Interviewer: A lone tryptophan lies among histidines, valines and charged residues at this site on the target, a cupin type-2 domain-containing protein.

The target sequence is: MSQYRARPPAVPTVLVDDDVVRITRWDFEPGADTGHHVHGLGYVVVPMTDCQFLLEEPSGDRRVDIAKGAAYRREAGVEHNVVNAGSEPMSFIEVEYKRS

The starting antibody Fv is: VH: EVQLVESGGGLVQPGRSLRLSCAASGFTFSLFAMNWVRQAPGKGLEWVSGIRGGGGYTSYADSVQGRFTISRDNGKNSLYLQMNSLRAEDTALYFCAKMVHDGGARKYFDVWGQGTMVTVSS VL: QSELTQPRSVSGSPGQSVTISCTGSSSNIGALRSVHWYQQHPGKAPKLLISGKSNRASGVPDRFSGSKSGNTASLTISGLQAEDEADYYCQSNENNGLGQVFGTGTDVTVL

The predicted pose of the binder on its target:
């Protein structure tokens, strides 16, 4: 259970949004978060930097470290807040697919 | 069912204060950003203020910055708006609205209350 | 106040199509930010009509459709019906935080 704390907002930049995919670059200052959200689409994450995530989920908090250039996929319905738990700026590309 | 019920509106003189409340039910209140949106009689919608689920990040329209303070009590499922130094142009119906973050980047209001009327007049 | 400009009013006869424009700037609509649409009947709270490009909220008929190009988003109501007489507002994010901007509002009259 996290205490009440101010966090700067992460910055999304939409790069592509067509009938097939939506691609967003996410940039995080240290301690920044996305805010609680639900993914309406399945998606792939590709770190552009090393990323130290704190994922705040209804089932509990988790820490995930993932290296620059790695990738992972999540299905639609994921509900969480994504926090930069590291001491340095981080960024990743998020690819949401509208068709499989 | 999601419900938002505002209260605390009324008639006040310029320069006075009011505190609005919004009671929320039917969802996990602490996870969602909450907002106040107002509508002057016969006019359009104006976003006033928002607060994230944890309560640490707040944001205000320029027209109310420094005079209004948004807050929440997640233990009581309640959202508040402290309105100080009220002016005639603050006269409006004030709505409580639940914000949806779709994928994090898309923000919109899926549920609104019916509003509470604030009238600022001599 | 709002940086999103809509026509003050539009009108049409039953069965006609009307289009409501929502014109913004490079800092909101032109930055590929999503645009959302709300319907408000007299004396009622606004209700979500379309989120994003074309996602209709539950119960919204398919005669409502949205589009976006450049700095302009549009709501089209095809097959206009009496119950469509209402005020319509567009909305977009003002910044990356919680800041929001609503359009100036459009009064739709069914003749």
């Amino acid at each position: 259970m996290s205490q009440y704390r101010a966090r700067p907002p992460a910055v999304p930049t939409v790069l592509v949004d067509d009938d097939v995919v939506r691609i967003t670059r996410w940039d995080f200052e240290p301690g920044a978060d996305t805010g609680h959200h639900v993914h309406g689409l399945g998606y792939v994450v590709v770190p552009m930097t090393d990323c130290q995530f704190l994922l705040e989920e209804p089932s509990g908090d988790r820490r995930v470290d993932i290296a620059k250039g790695a990738a992972y996929r999540r299905e639609a319905g994921v509900e969480h807040n994504v926090v930069n738990a590291g001491s340095e700026p981080m960024s990743f590309i998020e690819v949401e697919y509208k068709r499989s | 069912e999601v419900q938002l019920v505002e209260s605390g509106g009324g008639l006040v003189q310029p320069g006075r204060s009011l505190r609005l409340s919004c009671a929320a039910s039917g969802f996990t209140f602490s996870l969602f950003a909450m907002n106040w949106v107002r509508q002057a009689p016969g006019k359009g919608l104006e976003w006033v203020s928002g607060i994230r689920g944890g309560g640490g990040y707040t944001s205000y329209a320029d027209s109310v910055q420094g005079r209004f303070t948004i807050s929440r009590d997640n233990g009581k499922n309640s959202l508040y708006l402290q309105m100080n130094s009220l002016r005639a142009e603050d006269t409006a119906l004030y709505f409580c609205a639940k914000m949806v973050h779709d994928g994090g980047a898309r923000k919109y209001f899926d549920v609104w209350g019916q509003g509470t009327m604030v009238t600022v007049s001599s | 106040q709002s940086e999103l400009t809509q026509p003050r009013s539009v009108s049409g006869s039953p069965g006609q199509s009307v289009t409501i424009s929502c014109t913004g700037s490079s800092s909101n609509i032109g930055a590929l930010r999503s645009v959302h649409w709300y319907q408000q009947h007299p004396g009622k709270a606004p209700k979500l009509l379309i989120s994003g490009k074309s996602n209709r909220a539950s119960g919204v008929p398919d005669r409502f459709s949205g589009s976006k190009s450049g700095n302009t988003a549009s709501l089209t109501i095809s097959g206009l019906q009496a119950e469509d007489e209402a005020d319509y507002y567009c909305q977009s994010n003002e910044n990356n935080g919680l800041g929001q901007v609503f359009g100036t509002g459009t009064d739709v009259t069914v003749l």

How do they meet?

Designer: Every structure and outcome here is computed, and none of these antibodies has been made or tested. Numbering runs sequentially along each chain. I label antibody residues heavy-chain or light-chain; other numbered residues are the target's.

Heavy-chain CDR-H3 reaches that tryptophan, Trp26, along with Arg22, His37, Val38 and Glu96. CDR-H2 covers Pro9, CDR-H1 meets His36, and the light chain lies along Val11, Pro12 and Val14. Each variant is compared with the incumbent, the best design so far.

Interviewer: Should I expect heavy-chain G54L to boost binding?

Designer: No, expect about the same. This CDR-H2 glycine only grazes Tyr4, whereas leucine rests against it. The added contact brings no clear predicted benefit, so glycine stays.

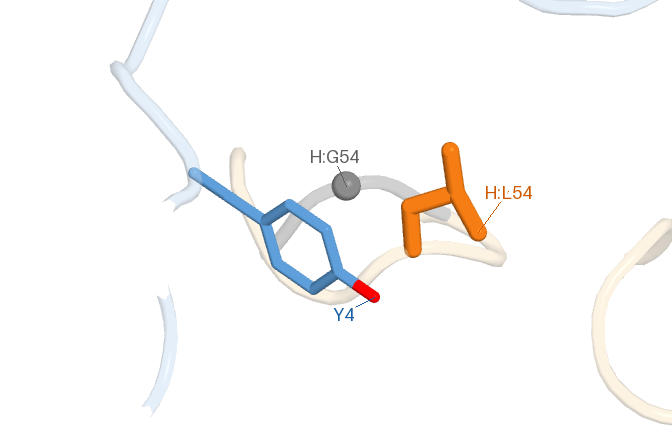
Heavy-chain G54L beside Tyr4, with the old side chain gray, the new one orange and target residues blue. Dashes in these pictures mark polar contacts in a single prediction; a bond that most other predictions lack is treated as absent in the text.

Interviewer: Were the antibody to carry heavy-chain G55F, how would it fare?

Designer: Likely better, and it becomes the incumbent. Where glycine skims Tyr4, phenylalanine packs against it and adds a backbone hydrogen bond. Heavy-chain Arg52 also gains a hydrogen bond to the Thr34 backbone. Covering the tyrosine ring plausibly helps.

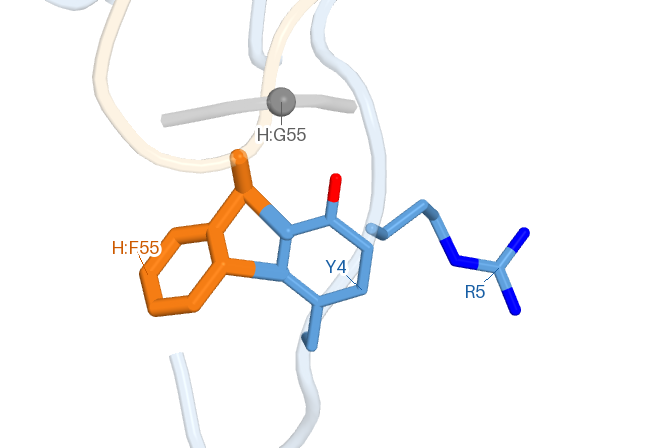
Heavy-chain G55F with the target's Tyr4 and Arg5.

Interviewer: Is the heavy-chain G103F variant a stronger binder?

Designer: No, it is predicted to be far weaker. This CDR-H3 glycine bonds backbone to backbone with Val38. With phenylalanine, the antibody cannot be placed reliably, so a lack of room is only my inference.

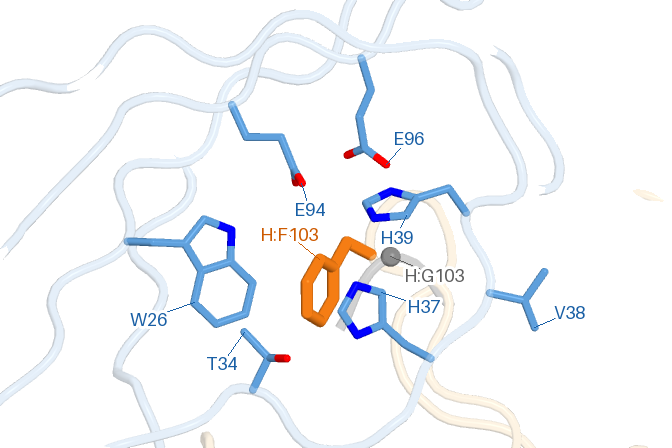
Heavy-chain G103F among Trp26, His37, Val38, His39 and Glu96.

Interviewer: Your verdict on heavy-chain D102W?

Designer: Strongly detrimental, by prediction. The CDR-H3 aspartate hydrogen-bonds to the Gly40 backbone, while the tryptophan variant has no dependable binding arrangement. A bulky ring probably cannot replace that small polar anchor.

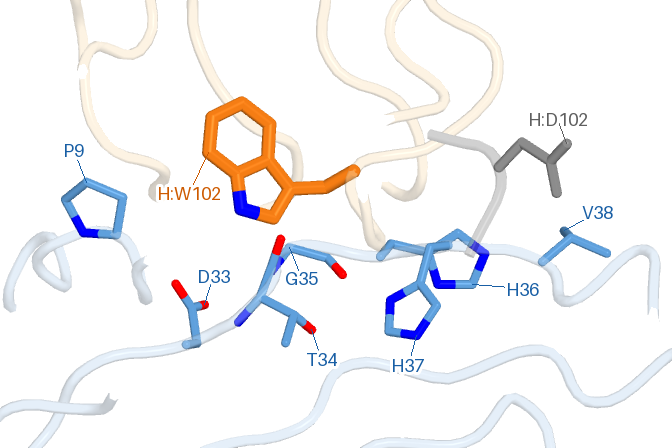
Heavy-chain D102W laid onto the earlier design's pose, near Asp33, Thr34, His36 and His37.

Interviewer: How would you classify light-chain R33N: enhancing, neutral or detrimental?

Designer: Enhancing, as modelled, and it carries forward. The CDR-L1 arginine has no consistent target contact, and asparagine merely brushes Val14. Elsewhere, heavy-chain Tyr57 picks up Pro8 and light-chain Leu98 picks up Pro9. The benefit may be indirect, with a shorter, uncharged side chain letting nearby loops settle.

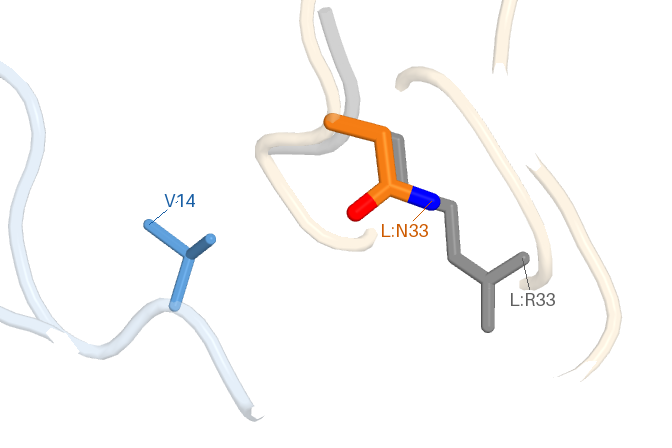
Light-chain R33N beside the target's Val14.

Interviewer: Should I expect light-chain L32G to improve binding?

Designer: No, expect a steep decline. This CDR-L1 leucine lies across Val14 and Val16, a nonpolar patch on a strand. Glycine keeps only a faint touch on Val14, presumably leaving the patch uncovered.

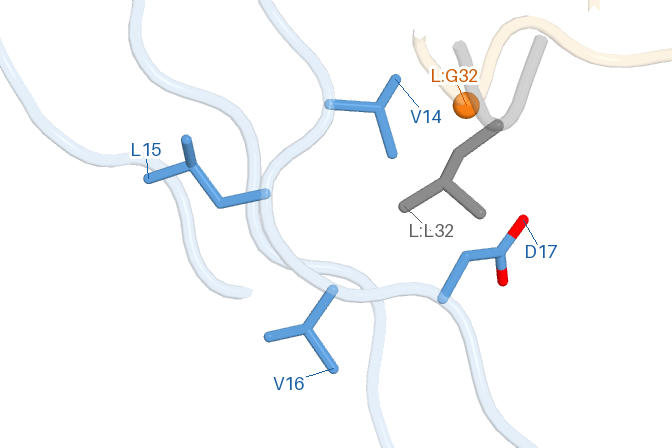
Light-chain L32G with Val14, Leu15, Val16 and Asp17.

Interviewer: How would heavy-chain L31H fare against the incumbent?

Designer: Likely worse. Like the CDR-H1 leucine, histidine sits against His36, and it adds a hydrogen bond to Glu79. However, light-chain Asn96 loses contact with Val11. The new bond may not repay the cost of taking a polar group out of water.

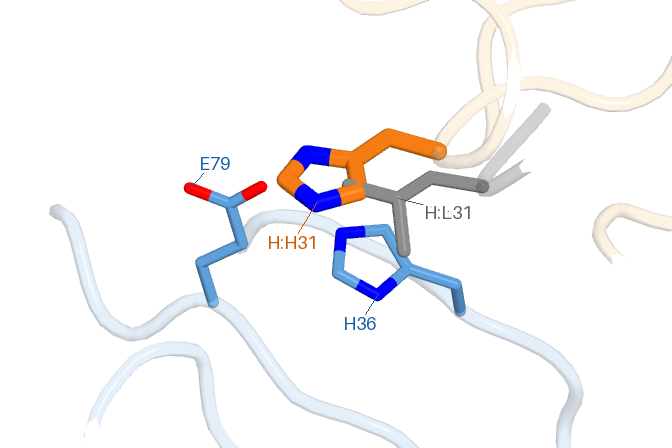
Heavy-chain L31H with the target's His36 and Glu79.

Interviewer: Does light-chain L32I make a stronger binder?

Designer: No, a far weaker one is predicted. Isoleucine loses Val16 and scarcely reaches Val14. Light-chain Asn33 gains contacts with Val14 and Asp17, but light-chain Lys53 loses its salt bridge to Asp19, and light-chain Asn96 leaves Val11. Shape seems to matter, since isoleucine is similarly nonpolar but branches nearer the backbone.

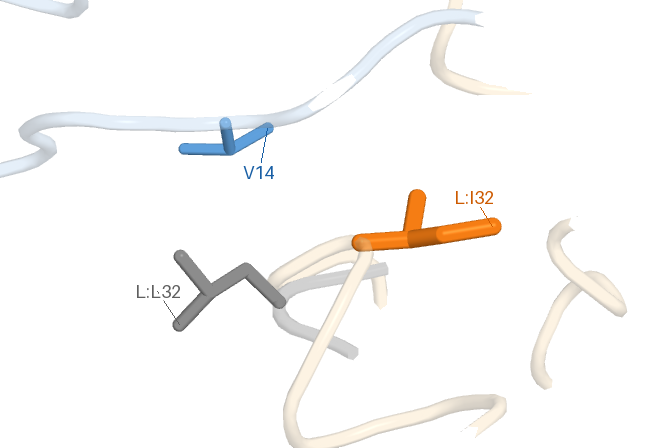
Light-chain L32I beside Val14, with the old binder laid onto the new pose.

Interviewer: What is the verdict on heavy-chain L31Q?

Designer: Detrimental, in the prediction. Glutamine keeps leucine's contact with His36, while light-chain Asn96 again loses Val11. I infer that a nonpolar partner suits His36 better.

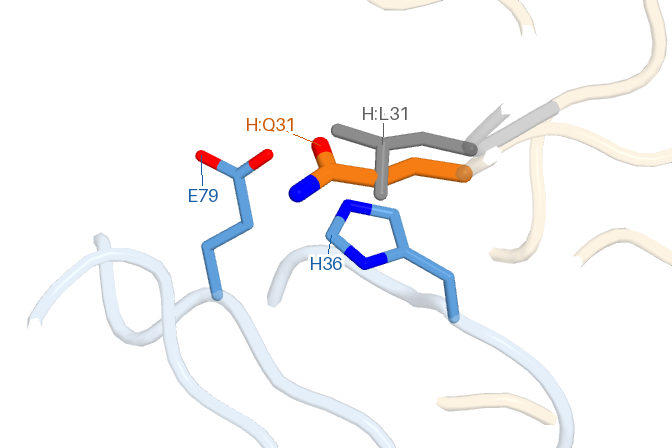
Heavy-chain L31Q near His36 and Glu79.

Interviewer: How do you classify the effect of heavy-chain R106K on affinity?

Designer: Strongly enhancing, as computed, and this is the new incumbent. Both CDR-H3 side chains form a salt bridge with Glu96 and lie against Arg22, despite sharing its positive charge.

The difference lies around them. Heavy-chain Gly104 gains backbone hydrogen bonds to Arg22 and Glu94, and the light-chain Leu32 backbone now bonds to Arg22. Meanwhile, heavy-chain Tyr57 releases Pro8, and heavy-chain Gly103 loses its bond to Val38. Lysine's smaller tip may let the loops sit more snugly around Arg22.

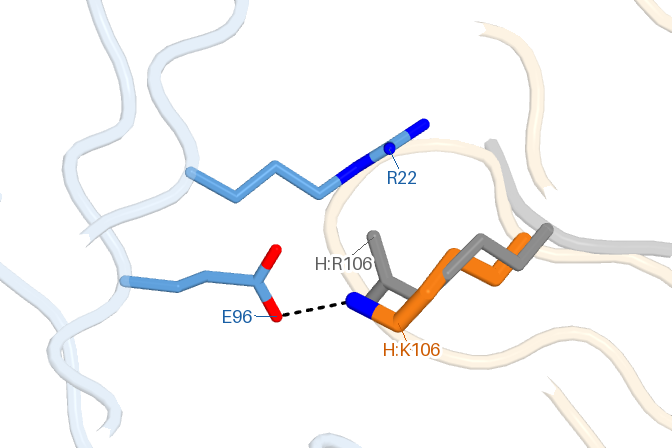
Heavy-chain R106K with the target's Arg22 and Glu96.

Interviewer: Should I expect a boost from heavy-chain F55M?

Designer: No, expect little difference. Methionine lies against Tyr4 as phenylalanine does, suggesting that a sizeable nonpolar side chain suffices without a ring. The incumbent keeps phenylalanine.

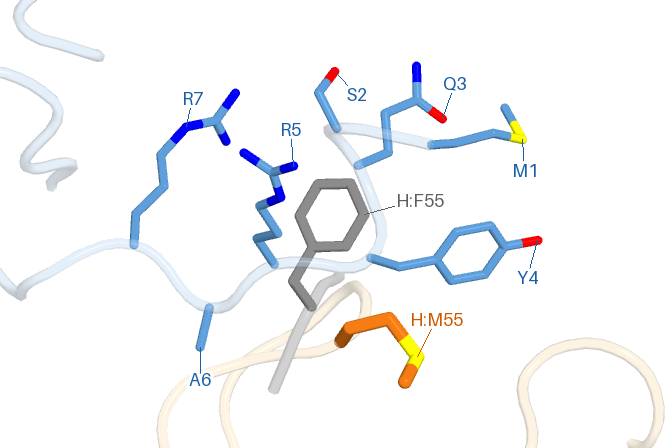
Heavy-chain F55M beside the target stretch from Met1 to Arg7, including Tyr4.

Interviewer: Were the antibody to carry heavy-chain G104K, how would it compare?

Designer: Likely far worse. This glycine's backbone hydrogen-bonds to Arg22, Glu94 and Glu96. Lysine might seem suited to the glutamates, but no trustworthy placement emerges. Perhaps the close backbone approach leaves no space for it.

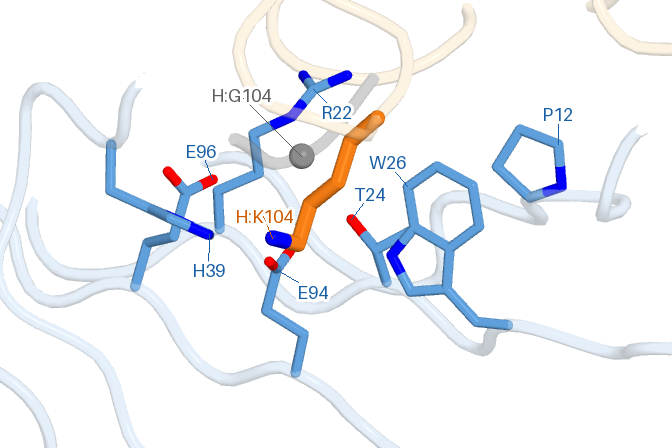
Heavy-chain G104K laid onto the earlier design's pose, among Arg22, Trp26, Glu94 and Glu96.

Interviewer: Is the heavy-chain L31S variant stronger?

Designer: No, its predicted binding is far weaker. Serine still touches His36, so the contacts alone do not explain the drop. Being both small and polar, it may cover the ring poorly, which would fit its faring worse than histidine or glutamine.

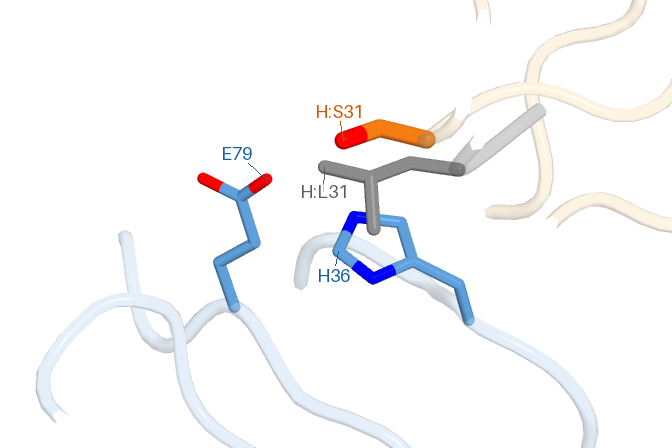
Heavy-chain L31S beside His36 and Glu79.

Interviewer: And the verdict on heavy-chain H101W?

Designer: Highly detrimental, as modelled. Tryptophan keeps this CDR-H3 position's packing with His37 and backbone bond to Val38, and adds Gly35. Heavy-chain Gly103 also regains its Val38 bond. But histidine's hydrogen bond to the His36 backbone disappears, and heavy-chain Arg52 loses both Pro9 and its bonds to the Asp33 and Thr34 backbones. The larger ring probably disturbs that network.

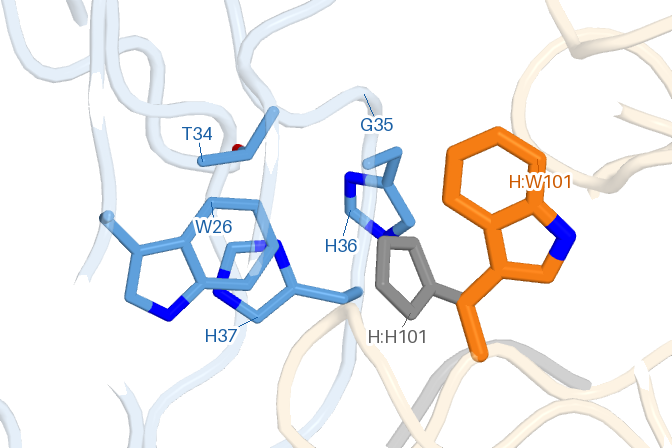
Heavy-chain H101W with Trp26, Thr34, Gly35, His36 and His37.

Interviewer: Is heavy-chain K106I enhancing, neutral or detrimental?

Designer: It is predicted to be severely detrimental. Isoleucine still meets Arg22 but cannot form the Glu96 salt bridge. The backbone bonds that arrive with lysine also vanish, although light-chain Leu32 gains Leu15. Pairing with Glu96 appears to outweigh any repulsion from Arg22.

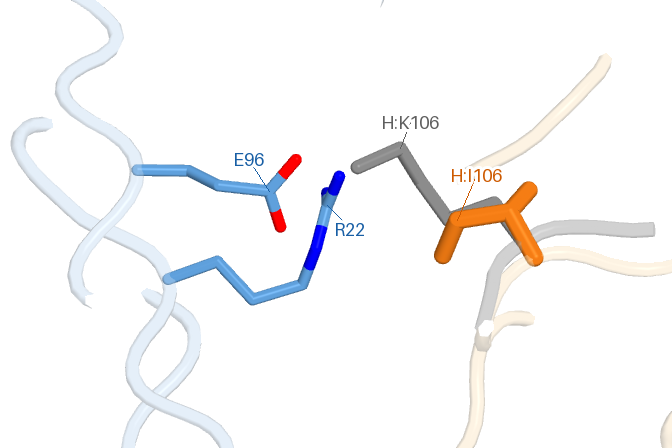
Heavy-chain K106I near Arg22 and Glu96.

Interviewer: Should I expect heavy-chain Y57W to strengthen binding?

Designer: No, expect a large decline. The CDR-H2 tyrosine rests on Pro9, while tryptophan spreads over Arg7, Pro8 and Pro9. That wider contact does not account for the loss, and tyrosine stays.

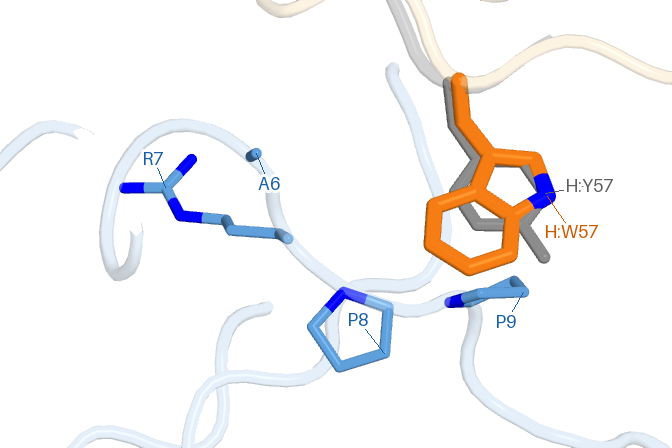
Heavy-chain Y57W with Ala6, Arg7, Pro8 and Pro9.

Interviewer: Which design ranks highest overall?

Designer: The one carrying heavy-chain G55F, light-chain R33N and heavy-chain R106K. It is predicted to bind far better than the start, with a confidently modelled interface.

Its sequence is: VH: EVQLVESGGGLVQPGRSLRLSCAASGFTFSLFAMNWVRQAPGKGLEWVSGIRGGFGYTSYADSVQGRFTISRDNGKNSLYLQMNSLRAEDTALYFCAKMVHDGGAKKYFDVWGQGTMVTVSS VL: QSELTQPRSVSGSPGQSVTISCTGSSSNIGALNSVHWYQQHPGKAPKLLISGKSNRASGVPDRFSGSKSGNTASLTISGLQAEDEADYYCQSNENNGLGQVFGTGTDVTVL

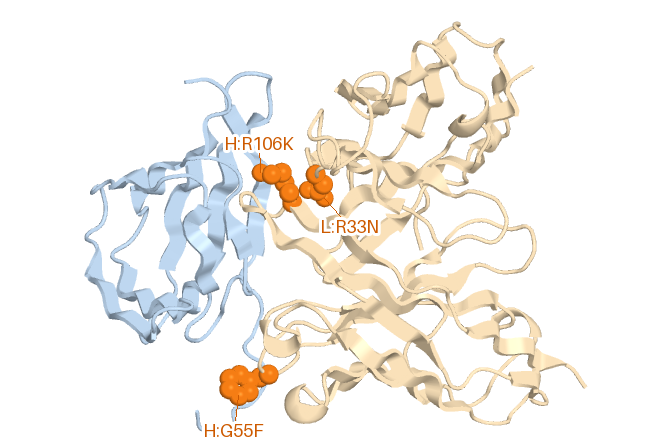
The whole final complex, with the target pale blue, the antibody pale orange and side chains that differ from the start as orange spheres.

Interviewer: What does this target want from a binder?

Designer: The predictions favor a compact CDR-H3. Heavy-chain His101 and Asp102 hydrogen-bond to the target's backbone, heavy-chain Gly103 and Gly104 keep the loop slim, and heavy-chain Ala105 meets Pro12 and Trp26. Heavy-chain position 106 prefers a positive charge for Glu96, with lysine well ahead of arginine.

Around that core, they favor light-chain Leu32 across Val14 and Val16, heavy-chain Leu31 on His36, and heavy-chain Arg52 and Tyr57 at Pro9. Phenylalanine or methionine serves at heavy-chain position 55 against Tyr4, and asparagine beats arginine at light-chain position 33.

They argue against adding bulk to CDR-H3, removing the charge that faces Glu96, making heavy-chain Leu31 polar, shrinking or reshaping light-chain Leu32, and enlarging heavy-chain Tyr57, even when the replacement touches more of the target.